Editing a nanobody against a bacterial rhodanese domain

A tyrosine, set in a loop just beyond a pair of phenylalanines, marked the binding site on this bacterial rhodanese domain-containing protein. The binder was a nanobody, numbered here sequentially along its chain. All structures and binding effects are computed estimates that would need testing at the bench.

Target sequence: MTKWILILGLLFSSLAAHAGLNNISNQELQQLLDQGVPIIDVRRPEEWKQTGVVEGSHLMTFFDKKGNYDVRKWLQGLSEIADQDEPFILICRTGNRTEIIGRFLANKLKFGQVYNVEKGITHWISKGNPVVK

Starting nanobody: QVQLQESGGGLVQAGGSLRLSCAASRSDYAIFGANWYRQPPGMQRELVATIDLDDNTKYADSVKGRFTISRDRARNTVYLQMNSLKPEDTGVYYCNALLIDFDTLGRPNYWGQGTQVTVSS

Here is the predicted structure of the unmutated complex.
């Protein structure tokens, strides 16, 4: 079966529950980064300063310190990075914020290739992987 | 309708351990943040532990080092691991959670019904 048939089936098949968000390991993250897939760090600026970020990250806060958000403004930023069918990676501290955001994007807004770094940047760093400040 | 399902309470000897669970009943909600409260016999309800959306935790001084709050996203559940239990830990334990609706991103607040913890000397 060719990749085109699978992609077409996923895009137009709406009768079953949508598979939704793709949770990925550090190894899978590195593979996607090597392929040039954009990565979005949804944390707050003080968190970026504290830990650094994965090199090449788009820095786009979703939840402020009080947990408030502006979905429309955030989606305008996303539209500069990826179209609805293009892949992108979400990262936060531990994966919790990005699972929420990623499930919303994948399931409600029907983004086709949403990836979540399952254990966040904390796990990435703990395994000796690089960040930039 | 979403509910918080508490479990894991019971009777335990001093020095023992219990693990309380608080699960959101619907998979289309996530736990945005959660608190464990307890109400000792004849006393006011008090905050025991918190976990926020970023997995930052805070604890009451009386339980630091003995209790651990944690999250399991796969099970849509927050736990309170209670070690080195003392008779003064006796009370009804309540889960309080701010949930988030994946469809609307609304954030309703819920309380569990409470689970009894009794620590015998």
């Amino acid at each position: 079966m060719t990749k085109w048939i699978l992609i077409l089936g996923l895009l137009f098949s709406s009768l079953a529950a949508h598979a939704g968000l793709n949770n990925i390991s550090n190894q899978e993250l590195q593979q996607l980064l090597d392929q040039g897939v954009p990565i979005i760090d949804v944390r707050r600026p003080e968190e970026w300063k504290q830990t650094g970020v994965v090199e090449g990250s788009h820095l786009m806060t979703f939840f402020d310190k009080k947990g408030n958000y502006d979905v429309r403004k955030w989606l305008q930023g996303l539209s500069e990075i990826a179209d609805q069918d293009e892949p992108f990676i979400l990262i936060c501290r531990t994966g919790n914020r990005t699972e929420i955001i990623g499930r919303f994007l994948a399931n409600k807004l029907k983004f086709g290739q949403v990836y979540n770094v399952e254990k966040g940047i904390t796990h990435w760093i703990s395994k000796g992987n690089p960040v930039v400040k | 309708q979403v509910q918080l399902q508490e479990s894991g309470g019971g009777l335990v000897q001093a020095g023992g351990s219990l693990r309380l669970s608080c699960a959101a009943s619907r998979s289309d909600y996530a736990i945005f943040g959660a608190n464990w409260y307890r109400q000792p016999p004849g006393m006011q309800r008090e905050l025991v532990a918190t976990i926020d959306l970023d997995d930052n935790t805070k604890y009451a001084d009386s339980v630091k080092g003995r209790f651990t709050i944690s999250r399991d996203r796969a099970r849509n559940t927050v736990y309170l691991q209670m070690n080195s239990l003392k008779p003064e830990d006796t009370g009804v334990y309540y889960c309080n959670a701010l949930l988030i609706d994946f469809d609307t991103l609304g954030r309703p607040n819920y309380w569990g019904q409470g689970t009894q913890v009794t620590v015998s000397s």

That tyrosine, the target's Y69, met the binder's CDR3, while CDR2 faced the target's R93, N96 and R97. Each candidate was made from the best design so far, called the parent, and compared with it.

The first candidate carried D55→N and N56→D in CDR2, where D55 had hydrogen-bonded to the target's T94 and N56 to its R93. Its predicted hold was looser than the parent's. D56 formed a salt bridge with R93, but N55 only rested against T94, so the lost hydrogen bond may have outweighed the gain.

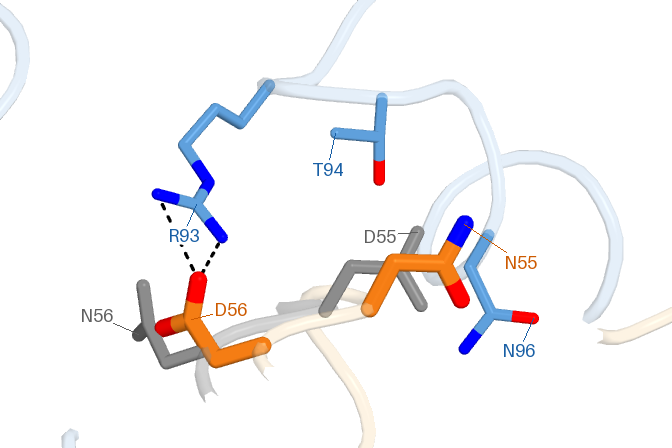
D55→N and N56→D near the target's R93, T94 and N96, with old side chains gray, new ones orange and target residues blue. Only one of the repeated predictions is pictured each time, with dashes for its possible hydrogen bonds; the text goes by what most predictions agree on, which may be fewer bonds.

Next came L53→I in CDR2 and L98→V in CDR3. L53 had touched the target's F63, N96 and R97, while L98 had no steady contact. Predicted affinity was higher, and this became the parent. I53 left F63 and packed against N96, which also gained hydrogen bonds from the binder's D55 and framework R73. A better fit around N96 may have helped, although V98, still out of contact, could have contributed.

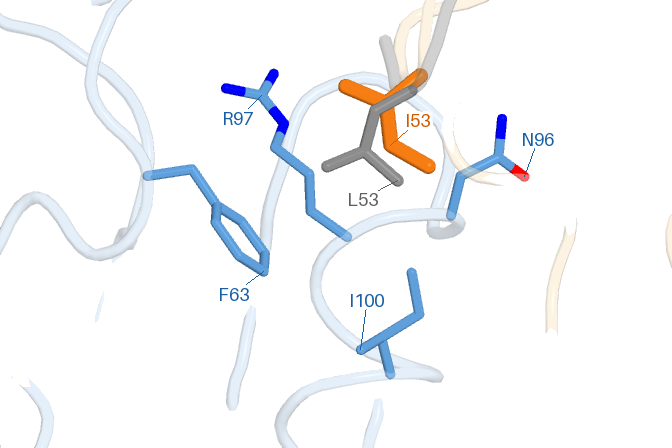
L53→I near the target's F63, N96, R97 and I100.

T104→Y and R107→Y both lay in CDR3, where T104 had grazed the target's Y69 and R107 had hydrogen-bonded to its G67 backbone. With these edits, modelled binding weakened greatly. Y104 found no steady partner and Y107 only brushed the loop, perhaps because tyrosine lacks arginine's flexible reach toward a backbone carbonyl.

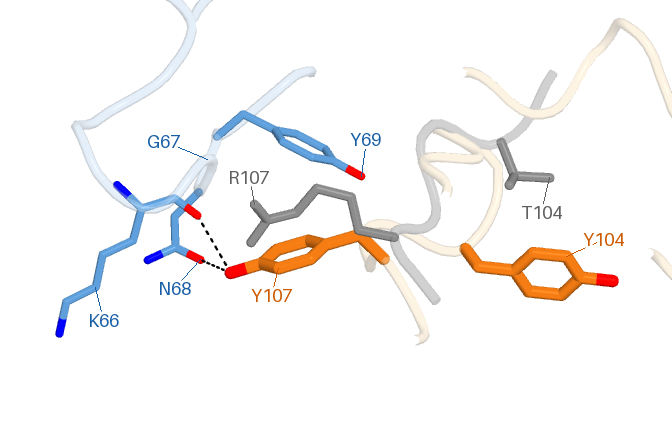
R107→Y and T104→Y near the target's K66, G67, N68 and Y69.

F32→I in CDR1 was paired with L105→P in CDR3. F32 had leaned on the target's F63, while L105 had packed against its F62, Y69 and F104 and made a backbone hydrogen bond to Y69. The computed grip was far looser. The pose shifted, and although I32 reached F63 and Y69, P105 had no steady contact. Proline lacks both leucine's reach and a backbone NH, which probably mattered.

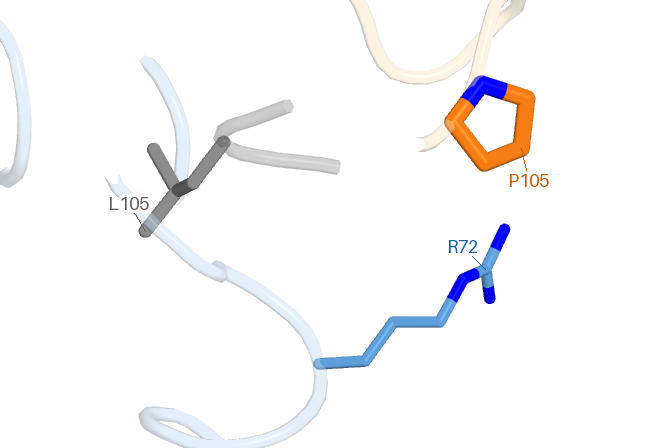
L105→P near the target's R72, with the old binder overlaid on the new pose.

D54→Q replaced a CDR2 residue salt-bridged to the target's R44 and R97, and F102→W enlarged a CDR3 residue lying on the target's I100 and R103. Affinity was predicted to be lower. W102 added contact with the target's E99, but neutral Q54 lost the salt bridges, a plausible cost among arginines.

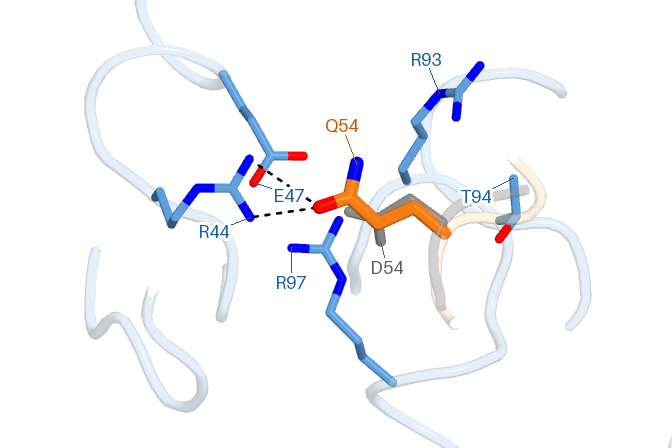
D54→Q near the target's R44, E47, R93, T94 and R97.

D55→S and F102→S put serines in place of a hydrogen-bond partner of the target's N96 and the ring covering the target's I100. Predicted binding fell sharply. No reliable pose emerged, so the loss of nonpolar surface is only a possible explanation.

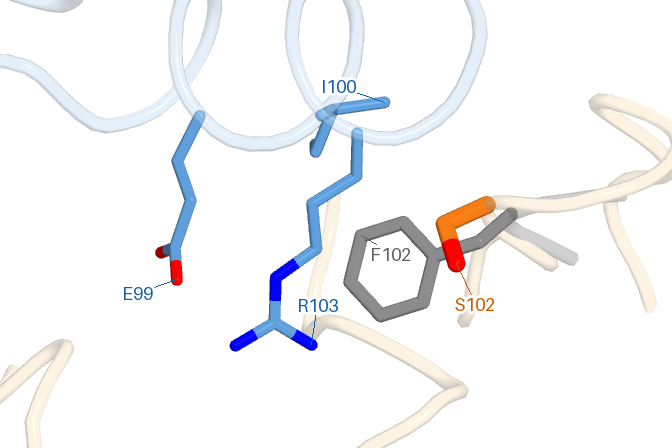
F102→S near the target's E99, I100 and R103.

F32→Y and D55→F altered the residues meeting the target's F63 and N96, respectively. The modelled hold was looser than the parent's. Y32 kept F63 and added the target's G67, but F55 hardly reached N96, and its ring could not supply the former hydrogen bond, a likely cost.

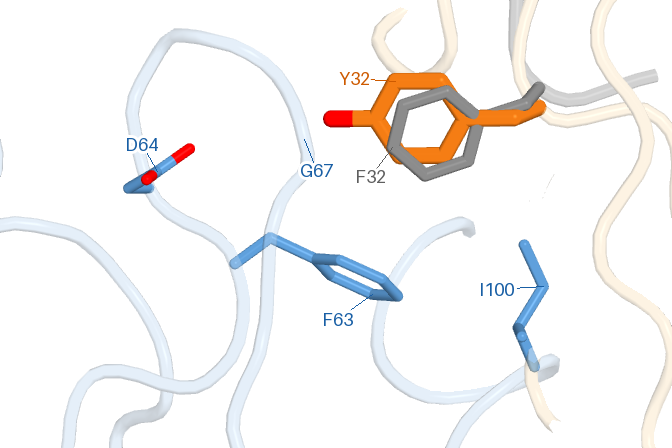
F32→Y near the target's F63, D64, G67 and I100.

F102→I and L105→I changed the CDR3 residues on the target's I100 and R103 and in its aromatic patch, respectively. Computed affinity was much lower. I102 moved to the target's F104, and I105 lost steady contact. Isoleucine branches closer to the backbone than leucine, which may have suited position 105 poorly.

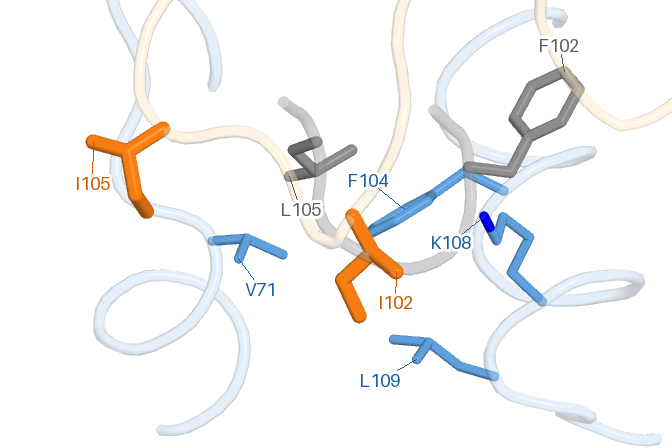
F102→I and L105→I near the target's V71, F104, K108 and L109, with the old binder overlaid on the new pose.

S27→T in CDR1 came with D103→Y in CDR3. S27 had a backbone hydrogen bond to the target's R103, and D103 only skimmed its F104 and K108. Predicted binding held about steady, and the parent stayed. T27 kept the bond, which needed no particular side chain, and Y103 settled against K108 without evident benefit.

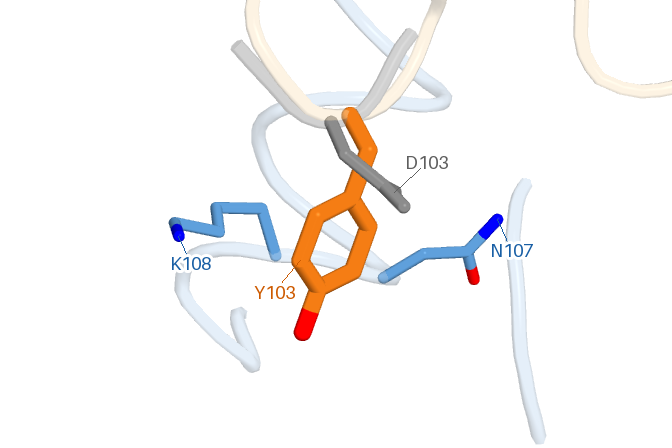
D103→Y near the target's N107 and K108.

F102→V and R107→F changed the residues engaging the target's I100 and R103 and its G67, respectively. The hold was predicted to be looser. V102 kept only R103, and F107 traded the G67 hydrogen bond for packing on the target's Y69. Either loss could have been responsible.

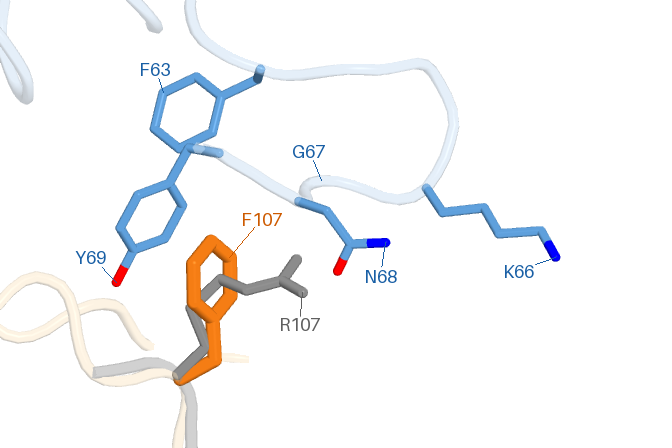
R107→F near the target's F63, K66, G67, N68 and Y69.

The binder's own I100, in CDR3, had packed against the target's F63 and I100. The edit I100→G was combined with R107→L, at the residue bonded to the target's G67. Modelled affinity was far lower. The pose was too uncertain to read, though glycine presumably removed packing and loosened the loop.

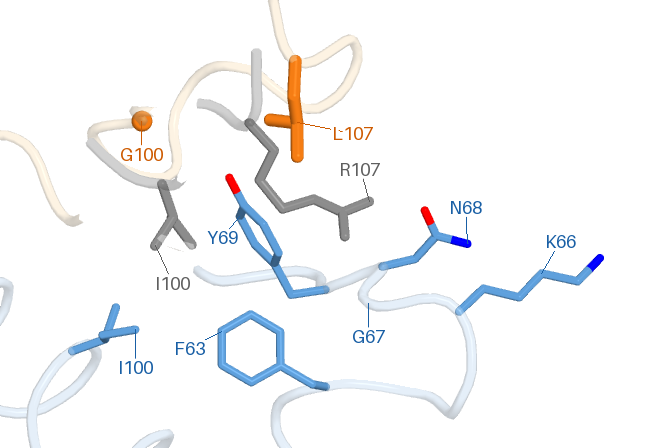
R107→L and I100→G near the target's F63, K66, G67, N68, Y69 and I100.

F102→L, on the target's I100 and R103, accompanied P108→R, at a CDR3 position without steady contact. With these edits, predicted binding improved greatly, giving a new parent. L102 kept the same partners and R108 found none, so the contacts did not explain the gain. Leucine may have fitted better, or removing proline may have relaxed the loop.

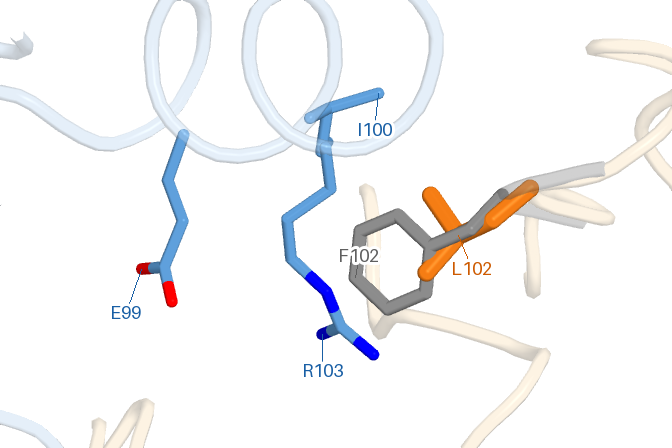
F102→L near the target's E99, I100 and R103.

L105→Y and R107→D changed the residues holding the target's aromatic patch and G67. The computed hold was looser than the new parent's. Y105 kept only packing on the target's Y69, and D107 lost steady contact. Tyrosine may have been too bulky, and aspartate cannot normally donate a hydrogen bond to a carbonyl.

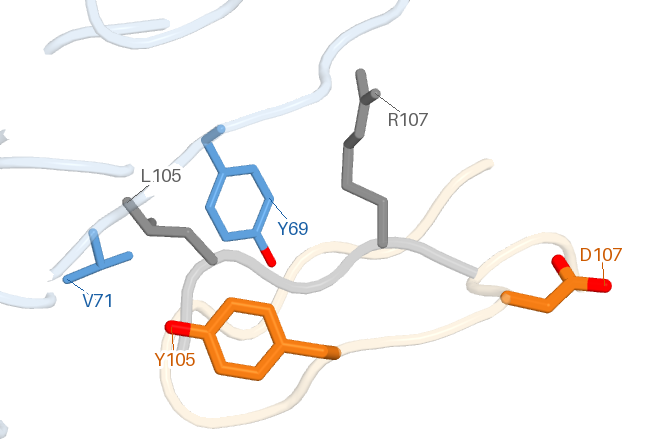
L105→Y and R107→D near the target's Y69 and V71, with the old binder overlaid on the new pose.

D54→E lengthened the acid paired with the target's R97, while T104→I changed a residue grazing its Y69. Predicted affinity was about the same, and neither edit was kept. I104 remained marginal. E54 bridged the target's R44 as well as R97 but stayed near its like-charged E47, which perhaps limited any gain.

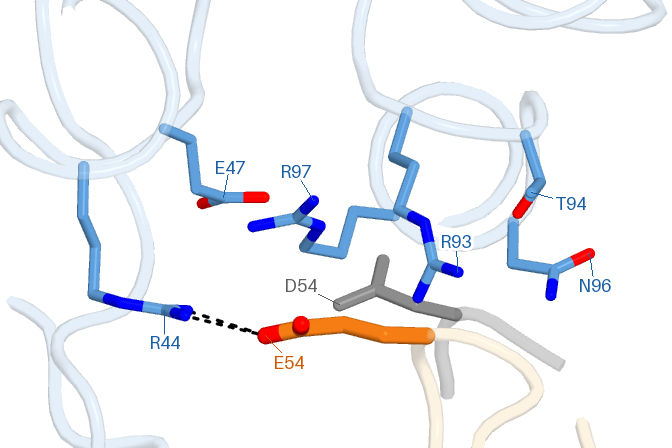
D54→E near the target's R44, E47, R93, T94, N96 and R97.

N56→D returned, at the residue hydrogen-bonded to the target's R93, now alongside L102→I on the target's I100 and R103. Modelled binding improved, and this became the parent. I102 kept its partners and D56 made a salt bridge with R93, the likelier source of the gain. Both residues had appeared in weaker candidates, so companion edits and background seemed to matter.

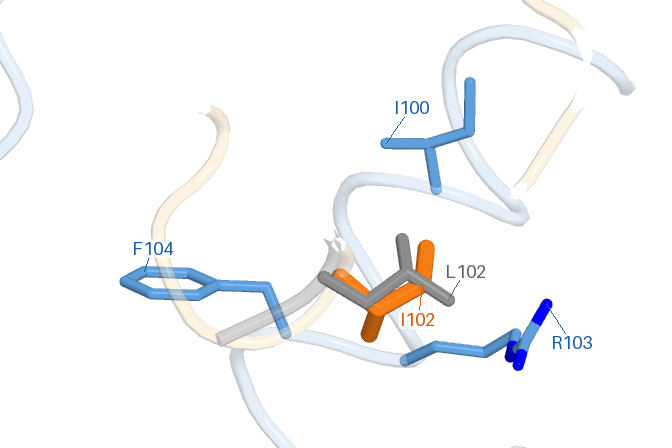
L102→I near the target's I100, R103 and F104.

D55→N and D103→L removed acids that had bonded to the target's N96 and skimmed its F104 and K108, respectively. The predicted hold was about as firm as before, so the parent stayed. N55 kept the hydrogen bond, suggesting that charge was dispensable there, and L103 lay against the target's N107 and K108 to no clear advantage.

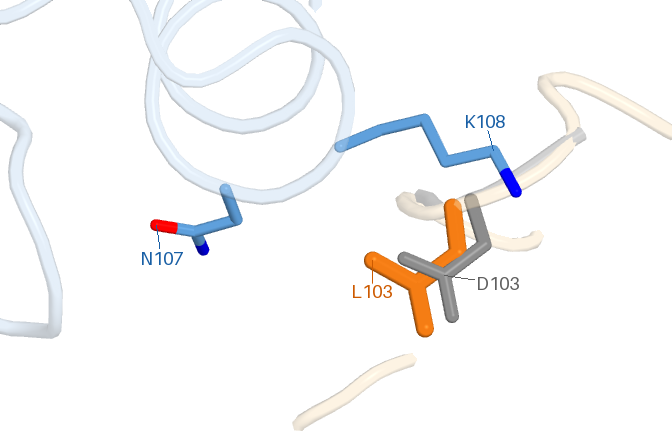
D103→L near the target's N107 and K108.

A30→W in CDR1 and I102→H both changed residues resting on the target's I100. Computed affinity was much lower. W30 spread over the target's E99, I100 and R103, while H102 only brushed R103 and F104, and the binder's S27 lost its hydrogen bond. Crowding by tryptophan or histidine's polarity could have been the cause.

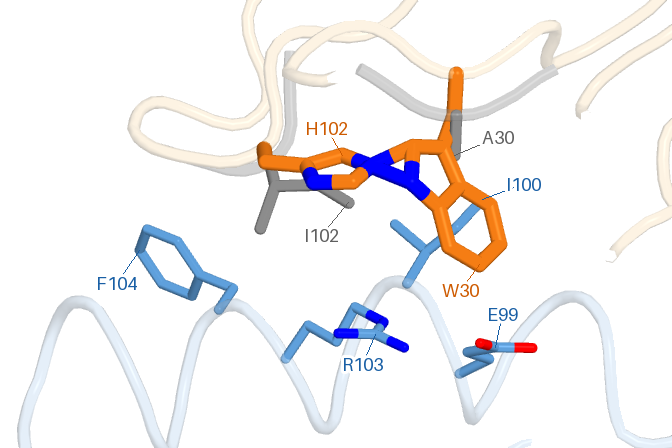
I102→H and A30→W near the target's E99, I100, R103 and F104.

D28→K in CDR1 and G106→R in CDR3 changed residues that had grazed the target's R103 and Y69, respectively. Predicted binding was essentially unchanged, and neither edit was kept. K28 made no steady contact and R106 remained marginal, probably because both sat at the rim.

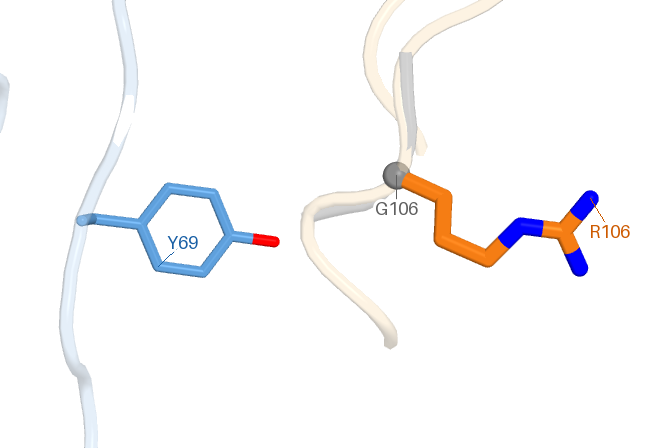
G106→R near the target's Y69.

The best design overall carried L53→I, N56→D, L98→V, F102→I and P108→R. It was predicted to bind far better than the start, with a confidently modelled interface.

Final nanobody: QVQLQESGGGLVQAGGSLRLSCAASRSDYAIFGANWYRQPPGMQRELVATIDIDDDTKYADSVKGRFTISRDRARNTVYLQMNSLKPEDTGVYYCNAVLIDIDTLGRRNYWGQGTQVTVSS

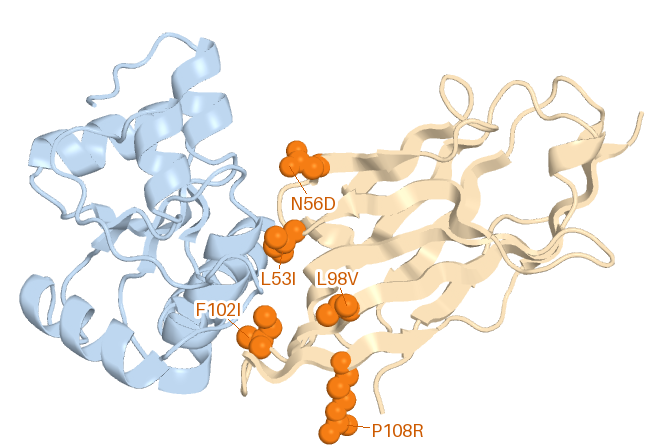
The final complex, with the target pale blue, the binder pale orange and side chains differing from the start as orange spheres.

Because edits came in pairs, each position's preference remains an inference. In CDR3, the predictions favored leucine at 105 against the target's F62, Y69 and F104, and arginine at 107 for the backbone of its G67. Every candidate that replaced either fared worse. They also favored isoleucine at binder position 100 and leucine or isoleucine at 102, over the target's I100, with V98 and R108 retained outside the interface.

In CDR2, the predictions favored isoleucine at 53, acids at 54 and 56 facing the target's R97 and R93, and aspartate or asparagine at 55 for its N96. The binder's F32 on the target's F63, and framework R73 bridging the target's E99, completed the main contacts. Positions 28, 103 and 106 appeared tolerant. The modelled results argued against small or polar residues at 102, glycine at 100, and bulky rings at 30 or 55.